# An antibody Fv against an archaeal TfoX N-terminal domain

A lysine on one helix of the target, an archaeal TfoX N-terminal domain-containing protein, marked the point where the heavy and light chains of an antibody Fv converged. All structures here were modeled, and every statement about binding is a prediction drawn from the modeled interface, not a measurement.

Target sequence: MEWKKALAELVELLAQRMKKVDCQFREMFGYPAYFINGNMFTGVHAEDIFLRLSTSDIQKIMKTHSQVTPFEPMPGRAMSGYVVIPKTVHMNDKAFAEWLGRSIEYVSSLPPKQKKR

Starting design: VH: DVQLQESGPSLVKPSQTLSLTCSVTGDSIKRRVWSWIRKFPGNRLEYMGFVYFDGDAYYNPSLKSRISITRDTSKNQYYLDLNSVTTEDTATYYCANGDGDYWGQGTLVTVSA VL: DIVLTQSPATLSVTPGNSVSLSCRASQSVDHFLHWYQQKSHESPRLLIKYISELESGIPSRFSGSGSGTDFTLSINSVETEDFGMYFCQQDIQSPDTFGGGTKLEIK

Co-folded model of the target and the binder:
Amino acid sequence: MEWKKALAELVELLAQRMKKVDCQFREMFGYPAYFINGNMFTGVHAEDIFLRLSTSDIQKIMKTHSQVTPFEPMPGRAMSGYVVIPKTVHMNDKAFAEWLGRSIEYVSSLPPKQKKR
Amino acid sequence: DVQLQESGPSLVKPSQTLSLTCSVTGDSIKRRVWSWIRKFPGNRLEYMGFVYFDGDAYYNPSLKSRISITRDTSKNQYYLDLNSVTTEDTATYYCANGDGDYWGQGTLVTVSA
Amino acid sequence: DIVLTQSPATLSVTPGNSVSLSCRASQSVDHFLHWYQQKSHESPRLLIKYISELESGIPSRFSGSGSGTDFTLSINSVETEDFGMYFCQQDIQSPDTFGGGTKLEIK
């Protein structure tokens, strides 16, 4: 797997949105990632923002925004429950905030994961 | 069923602050986007601003120095304050969710001496 | 700000006939174009999201089409409850803006 540096502008966008969210930050292989109770829910992978959503919300977002795709950090292997948020969505502050809120709500409802490392 | 209800004064004097409350039932306001929209005489709609899931707000630049949108998640309410009003602020004020599928019934606010 | 221009300003129609309402954007709004209906003394009612997605409970005689800067709301066989104001709205970028509206009235 070839790792590309996360786009600084997306890193800053996401950091501003997470400033008041009770979550933990980790840098994963040079990519910022955010966790609630040990469950990852968003981050920046190269030039993409990825987001974890419920199954029903994944279906809704992919129907509503045709450029949303499954998150495949390894080519050909989709990471279950994750999508890539395209520029047309994350440049739209209101739309992005709605999906972030849904993600936070979903992941906050999940059982805590034990932190490793 | 999500329901929104505006409340506040129907008459405000020029130079005063217009303060409105939106009460939300049937869903929590904590993790969603919530908006204020107004309709002027003559059927012109203006999007005034919204509050984010984290409590930060965005304001229409035309109102930025005069407007404040805040929320109280413990009461499941969010608020509009519009400072230094003039007769040109006379409008029907609506609260709505970010997706626009739920609106309050609207409240007419008249700004008059 | 993105300007949405709706035409015509008023459209008179006999019930049973079909109509089309136009909305033109001053720059591309991609698929972030929505349609609202507002009857007298009522709040706006969302009809269509994202150009063509009909909202739950909205009759199938309503449809939306278009792309980029040119959008159309169509009503096949207008019924008497359809008379009122129709607004397009964009939310691709802040501030959200609305068109000036089209009044649909009985001929």
């Amino acid at each position: 797997m070839e790792w590309k540096k996360a786009l600084a502008e997306l890193v800053e966008l996401l950091a501003q949105r997470m400033k008041k969210v009770d979550c933990q930050f980790r840098e994963m292989f040079g990519y910022p990632a955010y966790f609630i109770n040990g469950n990852m829910f968003t981050g920046v992978h190269a030039e993409d923002i990825f987001l974890r959503l419920s199954t029903s919300d994944i279906q809704k977002i992919m129907k509503t925004h045709s450029q949303v795709t499954p998150f495949e950090p390894m080519p050909g292997r989709a990471m279950s429950g994750y999508v890539v948020i395209p520029k047309t969505v994350h440049m739209n502050d209101k739309a992005f905030a709605e999906w972030l809120g849904r993600s936070i709500e979903y992941v906050s409802s999940l059982p805590p994961k034990q932190k490793k490392r | 069923d999500v329901q929104l209800q505006e409340s506040g004064p129907s008459l405000v004097k020029p130079s005063q602050t217009l303060s409105l409350t939106c009460s939300v039932t049937g869903d929590s306001i904590k993790r969603r986007v919530w908006s204020w929209i107004r309709k002027f005489p003559g059927n012109r709609l203006e999007y005034m601003g919204f509050v984010y899931f984290d409590g930060d707000a965005y304001y229409n630049p035309s109102l930025k120095s005069r407007i404040s949108i805040t929320r109280d998640t413990s009461k499941n309410q969010y608020y509009l304050d519009l400072n230094s009003v003039t007769t040109e602020d006379t409008a029907t004020y609506y609260c709505a969710n970010g997706d626009g599928d739920y609106w309050g019934q609207g409240t007419l606010v008249t700004v008059s001496a | 700000d993105i300007v949405l221009t709706q035409s015509p300003a008023t459209l008179s129609v006999t019930p049973g006939n079909s109509v089309s309402l136009s909305c033109r954007a001053s720059q591309s709004v991609d698929h972030f174009l929505h349609w609202y209906q507002q009857k007298s003394h009522e709040s706006p009612r969302l009809l269509i999201k994202y150009i063509s997605e009909l909202e739950s409970g909205i009759p199938s005689r309503f449809s939306g089409s278009g792309s980029g800067t040119d959008f159309t709301l169509s009503i096949n066989s207008v019924e008497t409850e359809d008379f009122g104001m129709y607004f397009c709205q964009q939310d691709i970028q802040s501030p959200d803006t609305f068109g000036g509206g089209t009044k649909l009235e009985i001929k």

Numbering is sequential along each chain and follows no antibody scheme. Binder residues are labeled heavy or light, and unlabeled residues belong to the target. The central lysine was Lys94, with Ala97, Glu98, Gly101, Ile104 and Glu105 following along its helix. Each mutant was made from, and compared with, the running best, initially the starting design.

## CDR-H1 and the flanks of the site

The heavy Arg31Lys/Arg32Ser mutant was expected to be a weaker binder. In CDR-H1, heavy Arg31 had lain against Gly101, Ile104 and Glu105, whereas lysine reached only Glu105. Serine at heavy 32 removed a positive charge from beside Arg102, but also gave up the salt bridge to Glu105. The shorter side chains probably covered the helix less well.

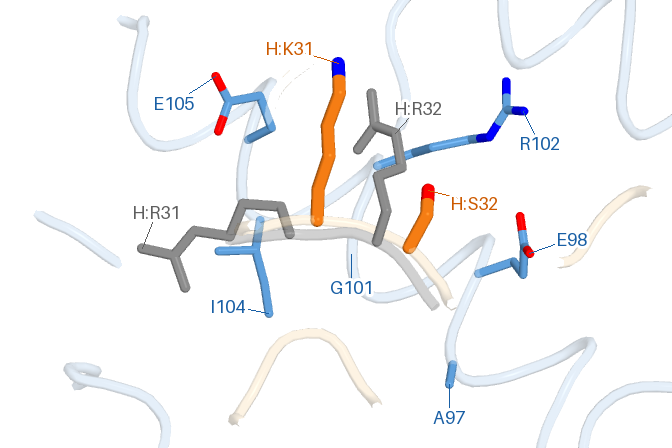
Heavy Arg31Lys/Arg32Ser near Gly101, Arg102, Ile104 and Glu105, with old side chains in gray, new ones in orange and target residues in blue. Each close-up shows one of several predicted models, with close polar atoms joined by dashes; the text goes by what most predictions agree on, which may be fewer bonds.

Pairing heavy Arg31Lys with light Tyr50Trp was predicted to destabilize the complex greatly. Light Tyr50, in CDR-L2, had rested on Thr64 and His65, but the mutant could not be placed reliably on the target. The same lysine had allowed a defined pose in the previous mutant, so suspicion fell on the bulkier tryptophan, although it was not tested alone.

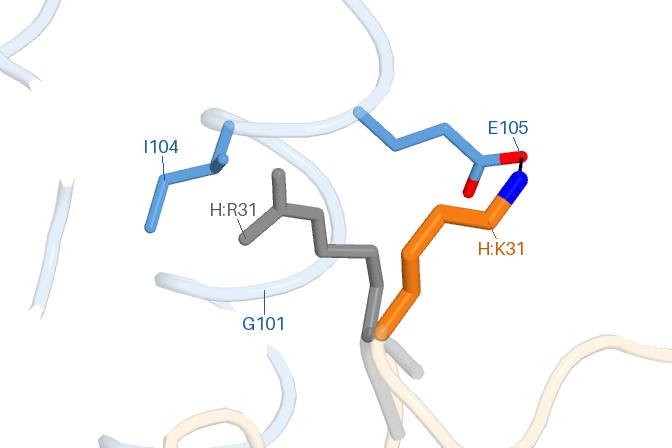
Heavy Arg31Lys beside Gly101, Ile104 and Glu105.

## CDR-H2 and its partner loops

Heavy Asp54Trp/Asp56Tyr was expected to give a weaker binder. Heavy Asp54 had only grazed the target, and the tryptophan gained packing on Val21 and Ile104. The tyrosine hydrogen-bonded to Arg17 but forfeited the salt bridge from heavy Asp56 to Lys20. The binder also shifted, pulling heavy Arg31 off Gly101 and Ile104 and passing the Glu105 salt bridge to it from heavy Arg32. The added aromatic surface apparently did not repay these disturbances.

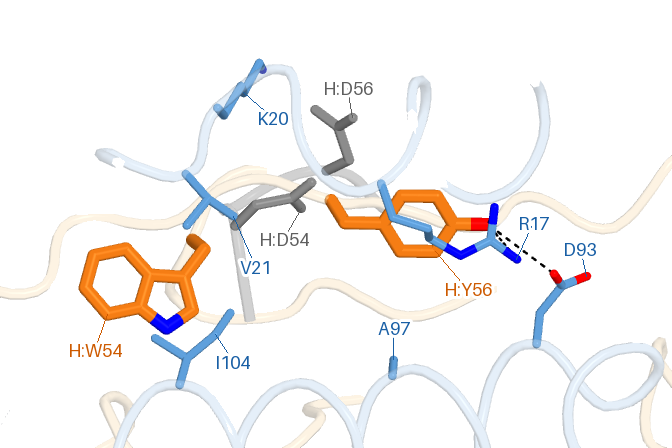
Heavy Asp54Trp/Asp56Tyr with Arg17, Lys20, Val21 and Ile104.

For heavy Tyr52His/Gly98Lys, the prediction was a much weaker binder. Heavy Tyr52 had packed against Arg17, Asp93 and Ala97, and the backbone of heavy Gly98, in CDR-H3, had hydrogen-bonded to Lys94. No dependable pose emerged. A new positive charge near Lys94 was a plausible liability, as was the smaller ring at heavy 52.

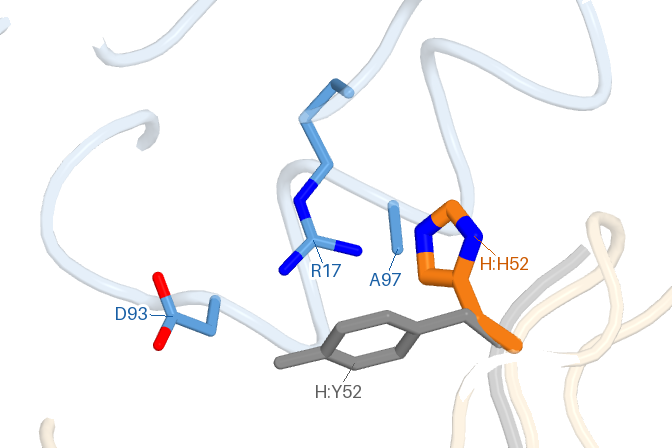
Heavy Tyr52His, laid onto the earlier design's pose, with Arg17, Asp93 and Ala97.

Heavy Phe50Asp with light Phe32Gln was predicted to destabilize the complex severely. The heavy-chain ring had packed on Lys94, and the light-chain ring, in CDR-L1, on His65, Thr88 and Asn92. With both made polar, the binding mode became uncertain. Aspartate could in principle pair with Lys94, but it offers little to the nonpolar stem of a lysine.

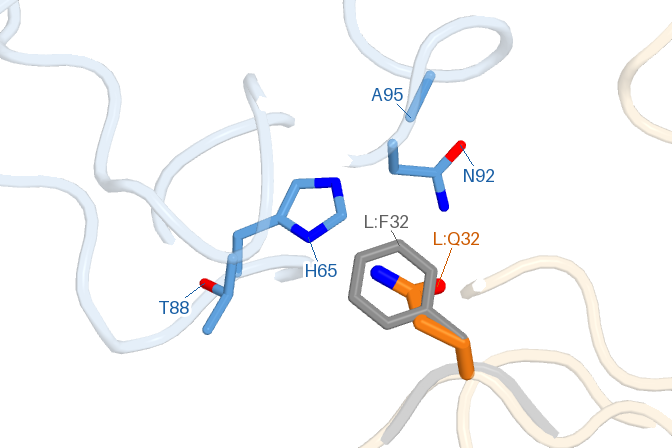
Light Phe32Gln, laid onto the earlier design's pose, among His65, Thr88, Asn92 and Ala95.

The heavy Phe50Leu/light Glu53Trp mutant was expected to be a far weaker binder. Leucine kept heavy 50 hydrophobic, while tryptophan put a large ring in CDR-L2, where glutamate had just brushed Lys63 and Thr64. The model settled on no clear arrangement, so the contacts could not show which replacement was responsible.

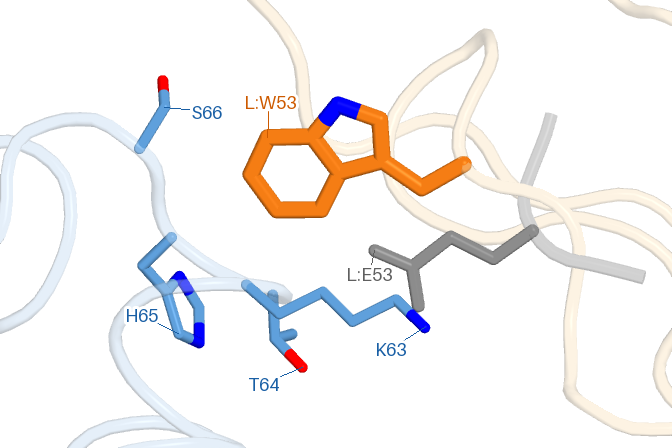
Light Glu53Trp near Lys63, Thr64 and His65.

## The central helix and its neighbors

Heavy Asp99Ser with light Asp96Glu was predicted to stabilize the complex, and the mutant became the running best. In CDR-H3, heavy Asp99 had formed a salt bridge with Arg102 while sitting close to the like-charged Glu98. Serine removed both interactions and scarcely met Glu98. In CDR-L3, the longer glutamate kept the salt bridge to Lys94 and added packing against it, and light Glu53 gained a hydrogen bond to Thr64. Relief of repulsion and a closer fit around Lys94 may both have contributed.

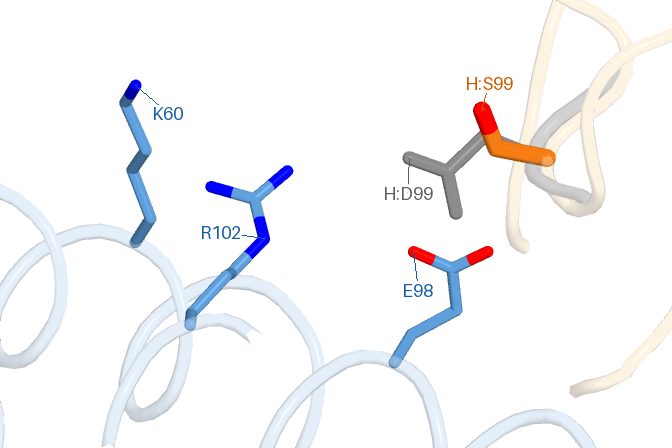
Heavy Asp99Ser with Lys60, Glu98 and Arg102.

Heavy Arg31Gln/Phe50Leu was expected to yield a stronger binder and was carried forward. Arginine at heavy 31 had by then touched only Ile104 and Glu105, and glutamine reached Gly101 as well. Leucine maintained the packing on Lys94. Its presence here suggested that light Glu53Trp had been the trouble in the earlier pairing, although the background had since changed.

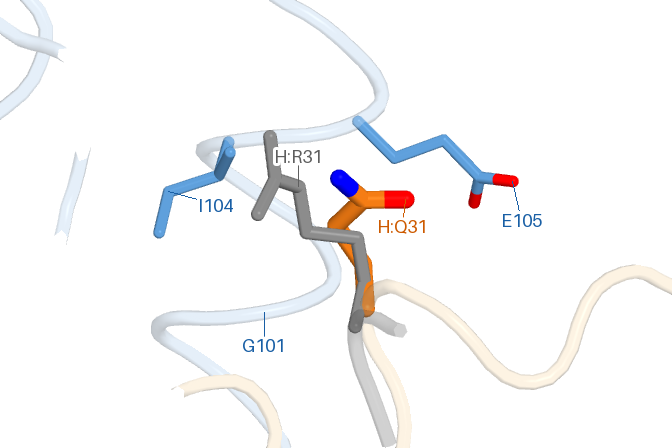
Heavy Arg31Gln against Gly101, Ile104 and Glu105.

Large destabilization was predicted for heavy Gly98Pro/Ser99Gly. In the running best, these CDR-H3 residues made backbone hydrogen bonds to Lys94 and Glu98, respectively, and the mutant had no well-defined pose. Proline restricts the backbone and glycine loosens it, so the loop may have lost the shape those bonds required.

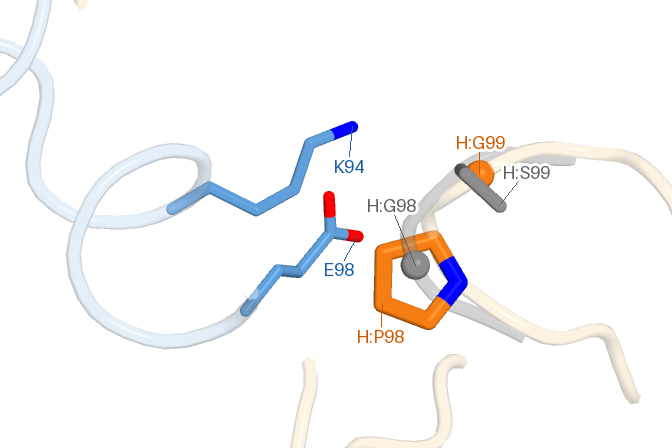
Heavy Gly98Pro/Ser99Gly, laid onto the earlier design's pose, with Lys94 and Glu98.

Light Phe32Pro/Ile92Thr was expected to make a much weaker binder. Light Phe32 had covered His65, Thr88 and Asn92, whereas light Ile92, in CDR-L3, made only glancing contact with Asn92. The mutant's placement was unresolved. Loss of the ring seemed the likelier cause, given its broader contact.

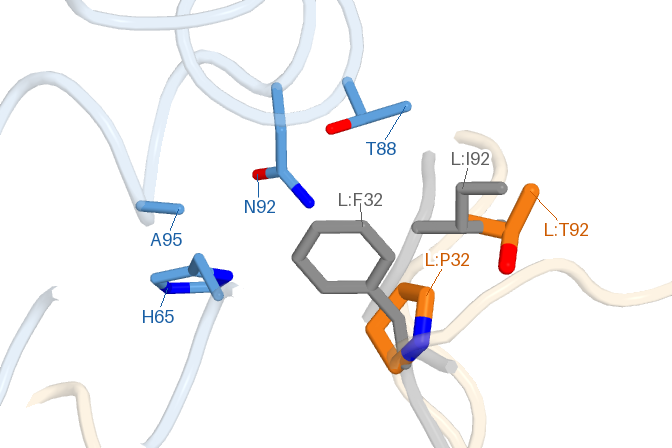
Light Phe32Pro/Ile92Thr, laid onto the earlier design's pose, with His65, Thr88, Asn92 and Ala95.

The heavy Arg32Asn/Ser99His mutant was predicted to destabilize the complex markedly. Asparagine kept no stable contact where arginine had bridged to Glu105, and histidine packed on Glu98 in place of the backbone hydrogen bond. Heavy Gln31 also left Gly101, and heavy Val33 left Ala97. As in the first mutant, removing the charge at heavy 32 coincided with looser contact between CDR-H1 and the helix.

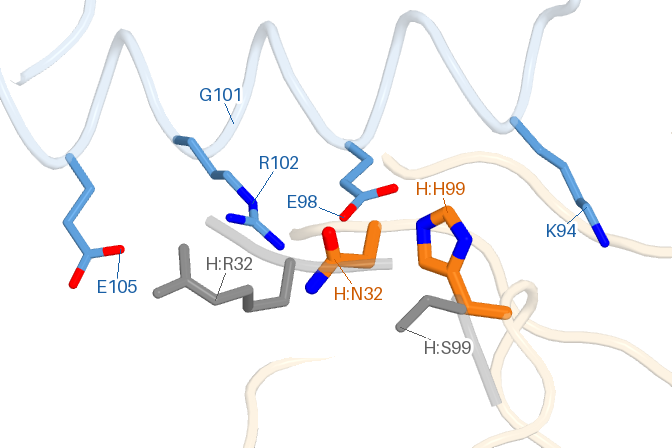
Heavy Arg32Asn/Ser99His with Lys94, Glu98, Arg102 and Glu105.

With heavy Val33Ala and light Ile92Leu, a far weaker binder was expected. Heavy Val33, in CDR-H1, had sat on Ala97 and Glu98, and alanine may have left a gap there. The light-chain replacement was conservative and lay at a marginal contact, but without a trustworthy pose it could not be cleared.

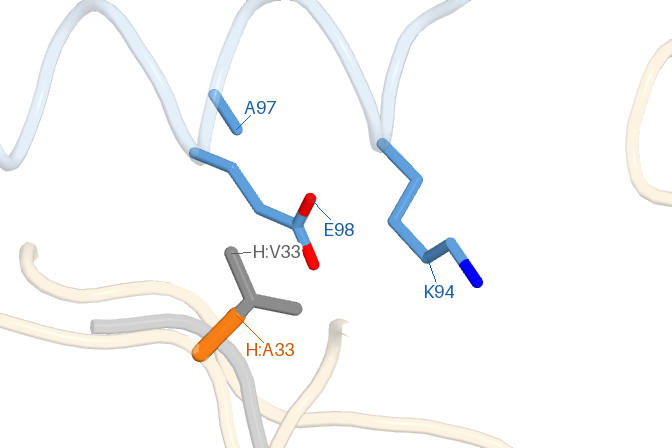
Heavy Val33Ala, laid onto the earlier design's pose, with Lys94, Ala97 and Glu98.

Heavy Gln31Phe/Val33Ile was predicted to stabilize the complex and became the running best. Phenylalanine gave up Gly101 but laid a nonpolar ring on Ile104 and Glu105. Isoleucine, one carbon larger than valine, kept Ala97 and Glu98 and extended to Lys94. Light Phe32 also gained contact with Ala95. Fuller hydrophobic coverage of the helix was the likely explanation, though the credit could not be divided.

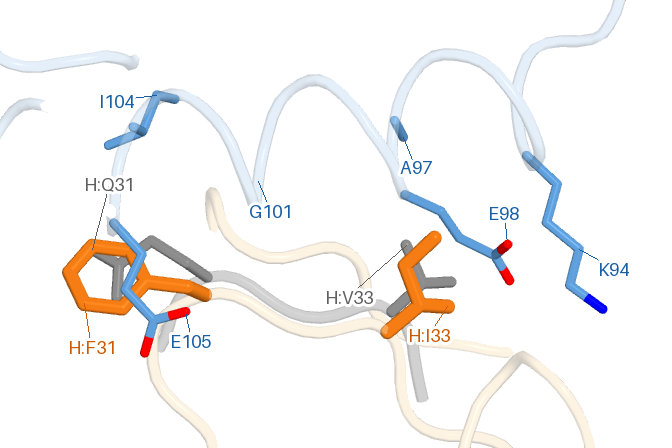
Heavy Gln31Phe/Val33Ile along Lys94, Ala97, Glu98, Ile104 and Glu105.

## The aromatic contacts and CDR-L3

The combination of heavy Tyr52Arg and light Phe32Leu was expected to be a much weaker binder. The tyrosine had packed on Ala97 and the phenylalanine on His65, Asn92 and Ala95, and no convincing pose survived their removal. Arginine may have been unwelcome near Arg17, and leucine, though hydrophobic, lacks the flat face of a ring.

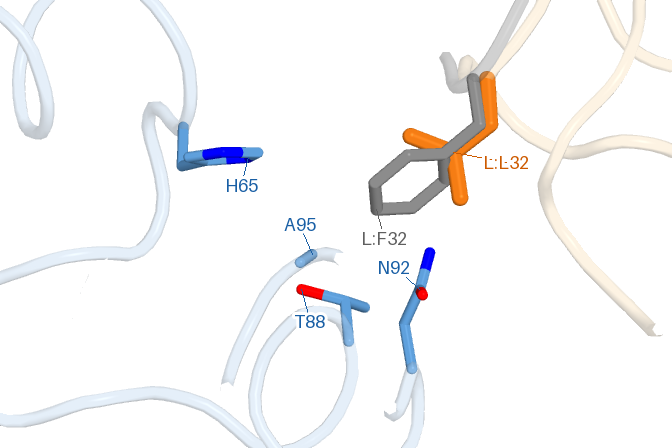
Light Phe32Leu, laid onto the earlier design's pose, among His65, Thr88, Asn92 and Ala95.

Heavy Phe31Leu/Phe53Glu was predicted to destabilize the complex substantially. Leucine still covered Ile104 and Glu105 and added Gly101. In CDR-H2, however, heavy Phe53 had spanned Ala97, Leu100, Gly101 and Ile104, and glutamate retained only Ala97. Light His31 also stopped packing on His65, and light Phe32 on Ala95. Putting a charge on this nonpolar patch was probably the larger cost.

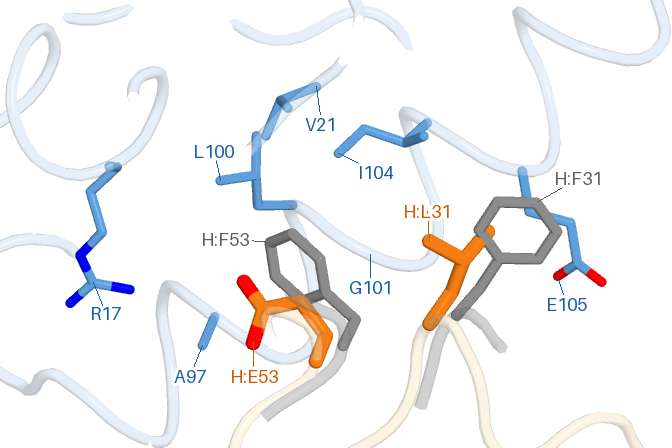
Heavy Phe31Leu/Phe53Glu with Ala97, Leu100, Gly101, Ile104 and Glu105.

A weaker binder was expected from heavy Phe31His/Leu50Phe. Histidine still met Ile104 and Glu105, and phenylalanine still met Lys94, so the contacts did not explain the decline. The more polar ring may have suited Ile104 less well, or leucine may have fitted better at heavy 50.

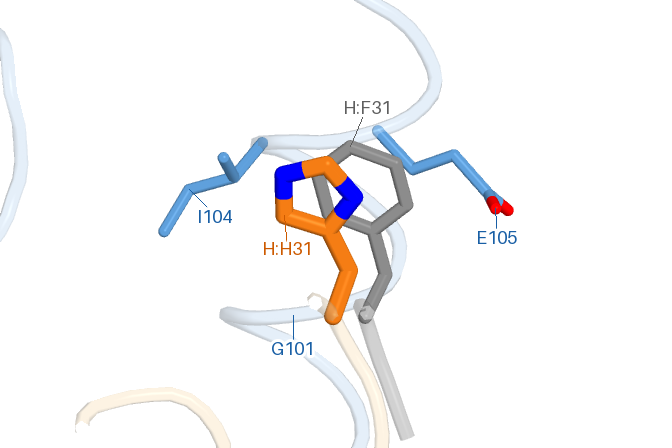
Heavy Phe31His beside Gly101, Ile104 and Glu105.

Light Asp91Gln/Glu96Trp was predicted to destabilize the complex greatly. Both CDR-L3 acids had formed salt bridges with Lys94, and neither replacement could do so. The pose became indeterminate, consistent with the lysine needing negative charge around it, although the bulk of tryptophan may also have interfered.

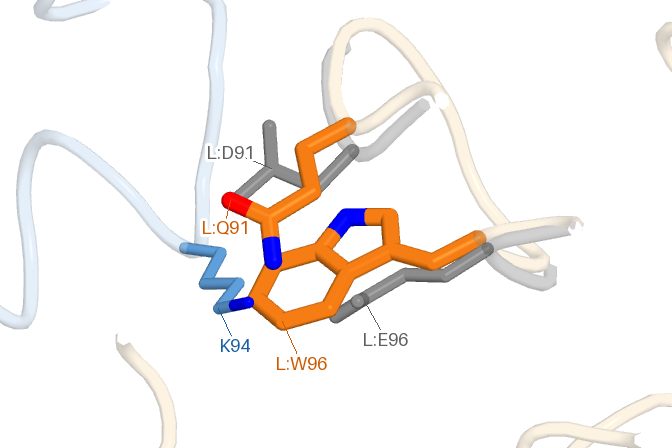
Light Asp91Gln/Glu96Trp, laid onto the earlier design's pose, around Lys94.

## The complete interface

The best design overall was the heavy Gln31Phe/Val33Ile mutant. Relative to the start, it carried heavy Arg31Phe/Val33Ile/Phe50Leu/Asp99Ser and light Asp96Glu. Its interface was modeled with confidence, and it was expected to be a far stronger binder than the starting design.

Final design: VH: DVQLQESGPSLVKPSQTLSLTCSVTGDSIKFRIWSWIRKFPGNRLEYMGLVYFDGDAYYNPSLKSRISITRDTSKNQYYLDLNSVTTEDTATYYCANGSGDYWGQGTLVTVSA VL: DIVLTQSPATLSVTPGNSVSLSCRASQSVDHFLHWYQQKSHESPRLLIKYISELESGIPSRFSGSGSGTDFTLSINSVETEDFGMYFCQQDIQSPETFGGGTKLEIK

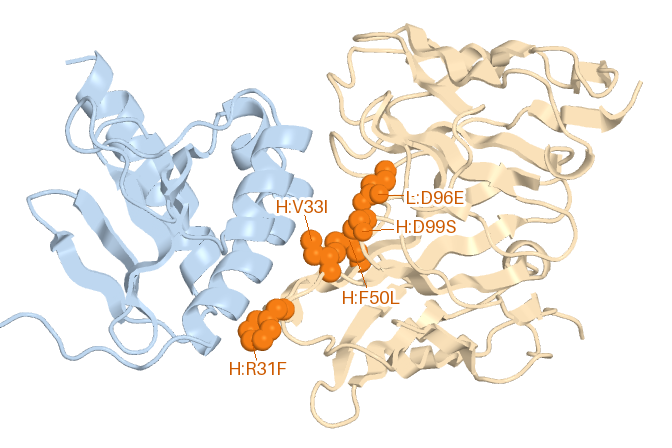
The whole final complex, with the target in pale blue, the binder in pale orange and side chains that differ from the start as orange spheres.

## What the target favored

Because replacements came in pairs, preferences at single positions remained inferences. The predictions favored enclosing Lys94 with acids at light 91 and 96, aliphatic side chains at heavy 33 and 50, and the backbone of heavy Gly98. Farther along the helix they favored nonpolar cover, with heavy Tyr52 on Ala97, heavy Phe53 across Ala97, Leu100, Gly101 and Ile104, and heavy Phe31 on Ile104 and Glu105. A small, neutral serine suited heavy 99, beside Glu98.

At the margins, the favored design kept complementary charges, with heavy Arg32 facing Glu105, heavy Asp54 facing Arg17 and heavy Asp56 facing Lys20. It also kept light Phe32 and light Tyr50 against His65, and light Glu53 hydrogen-bonded to Thr64.

The predictions disfavored mutants that removed these salt bridges, put a charge on the patch beneath heavy Phe53, shrank heavy 33, or replaced heavy Gly98, heavy Tyr52 or light Phe32. Every mutant that introduced a tryptophan was also expected to bind more weakly, so the models favored a close fit to the helix over added bulk at the rim.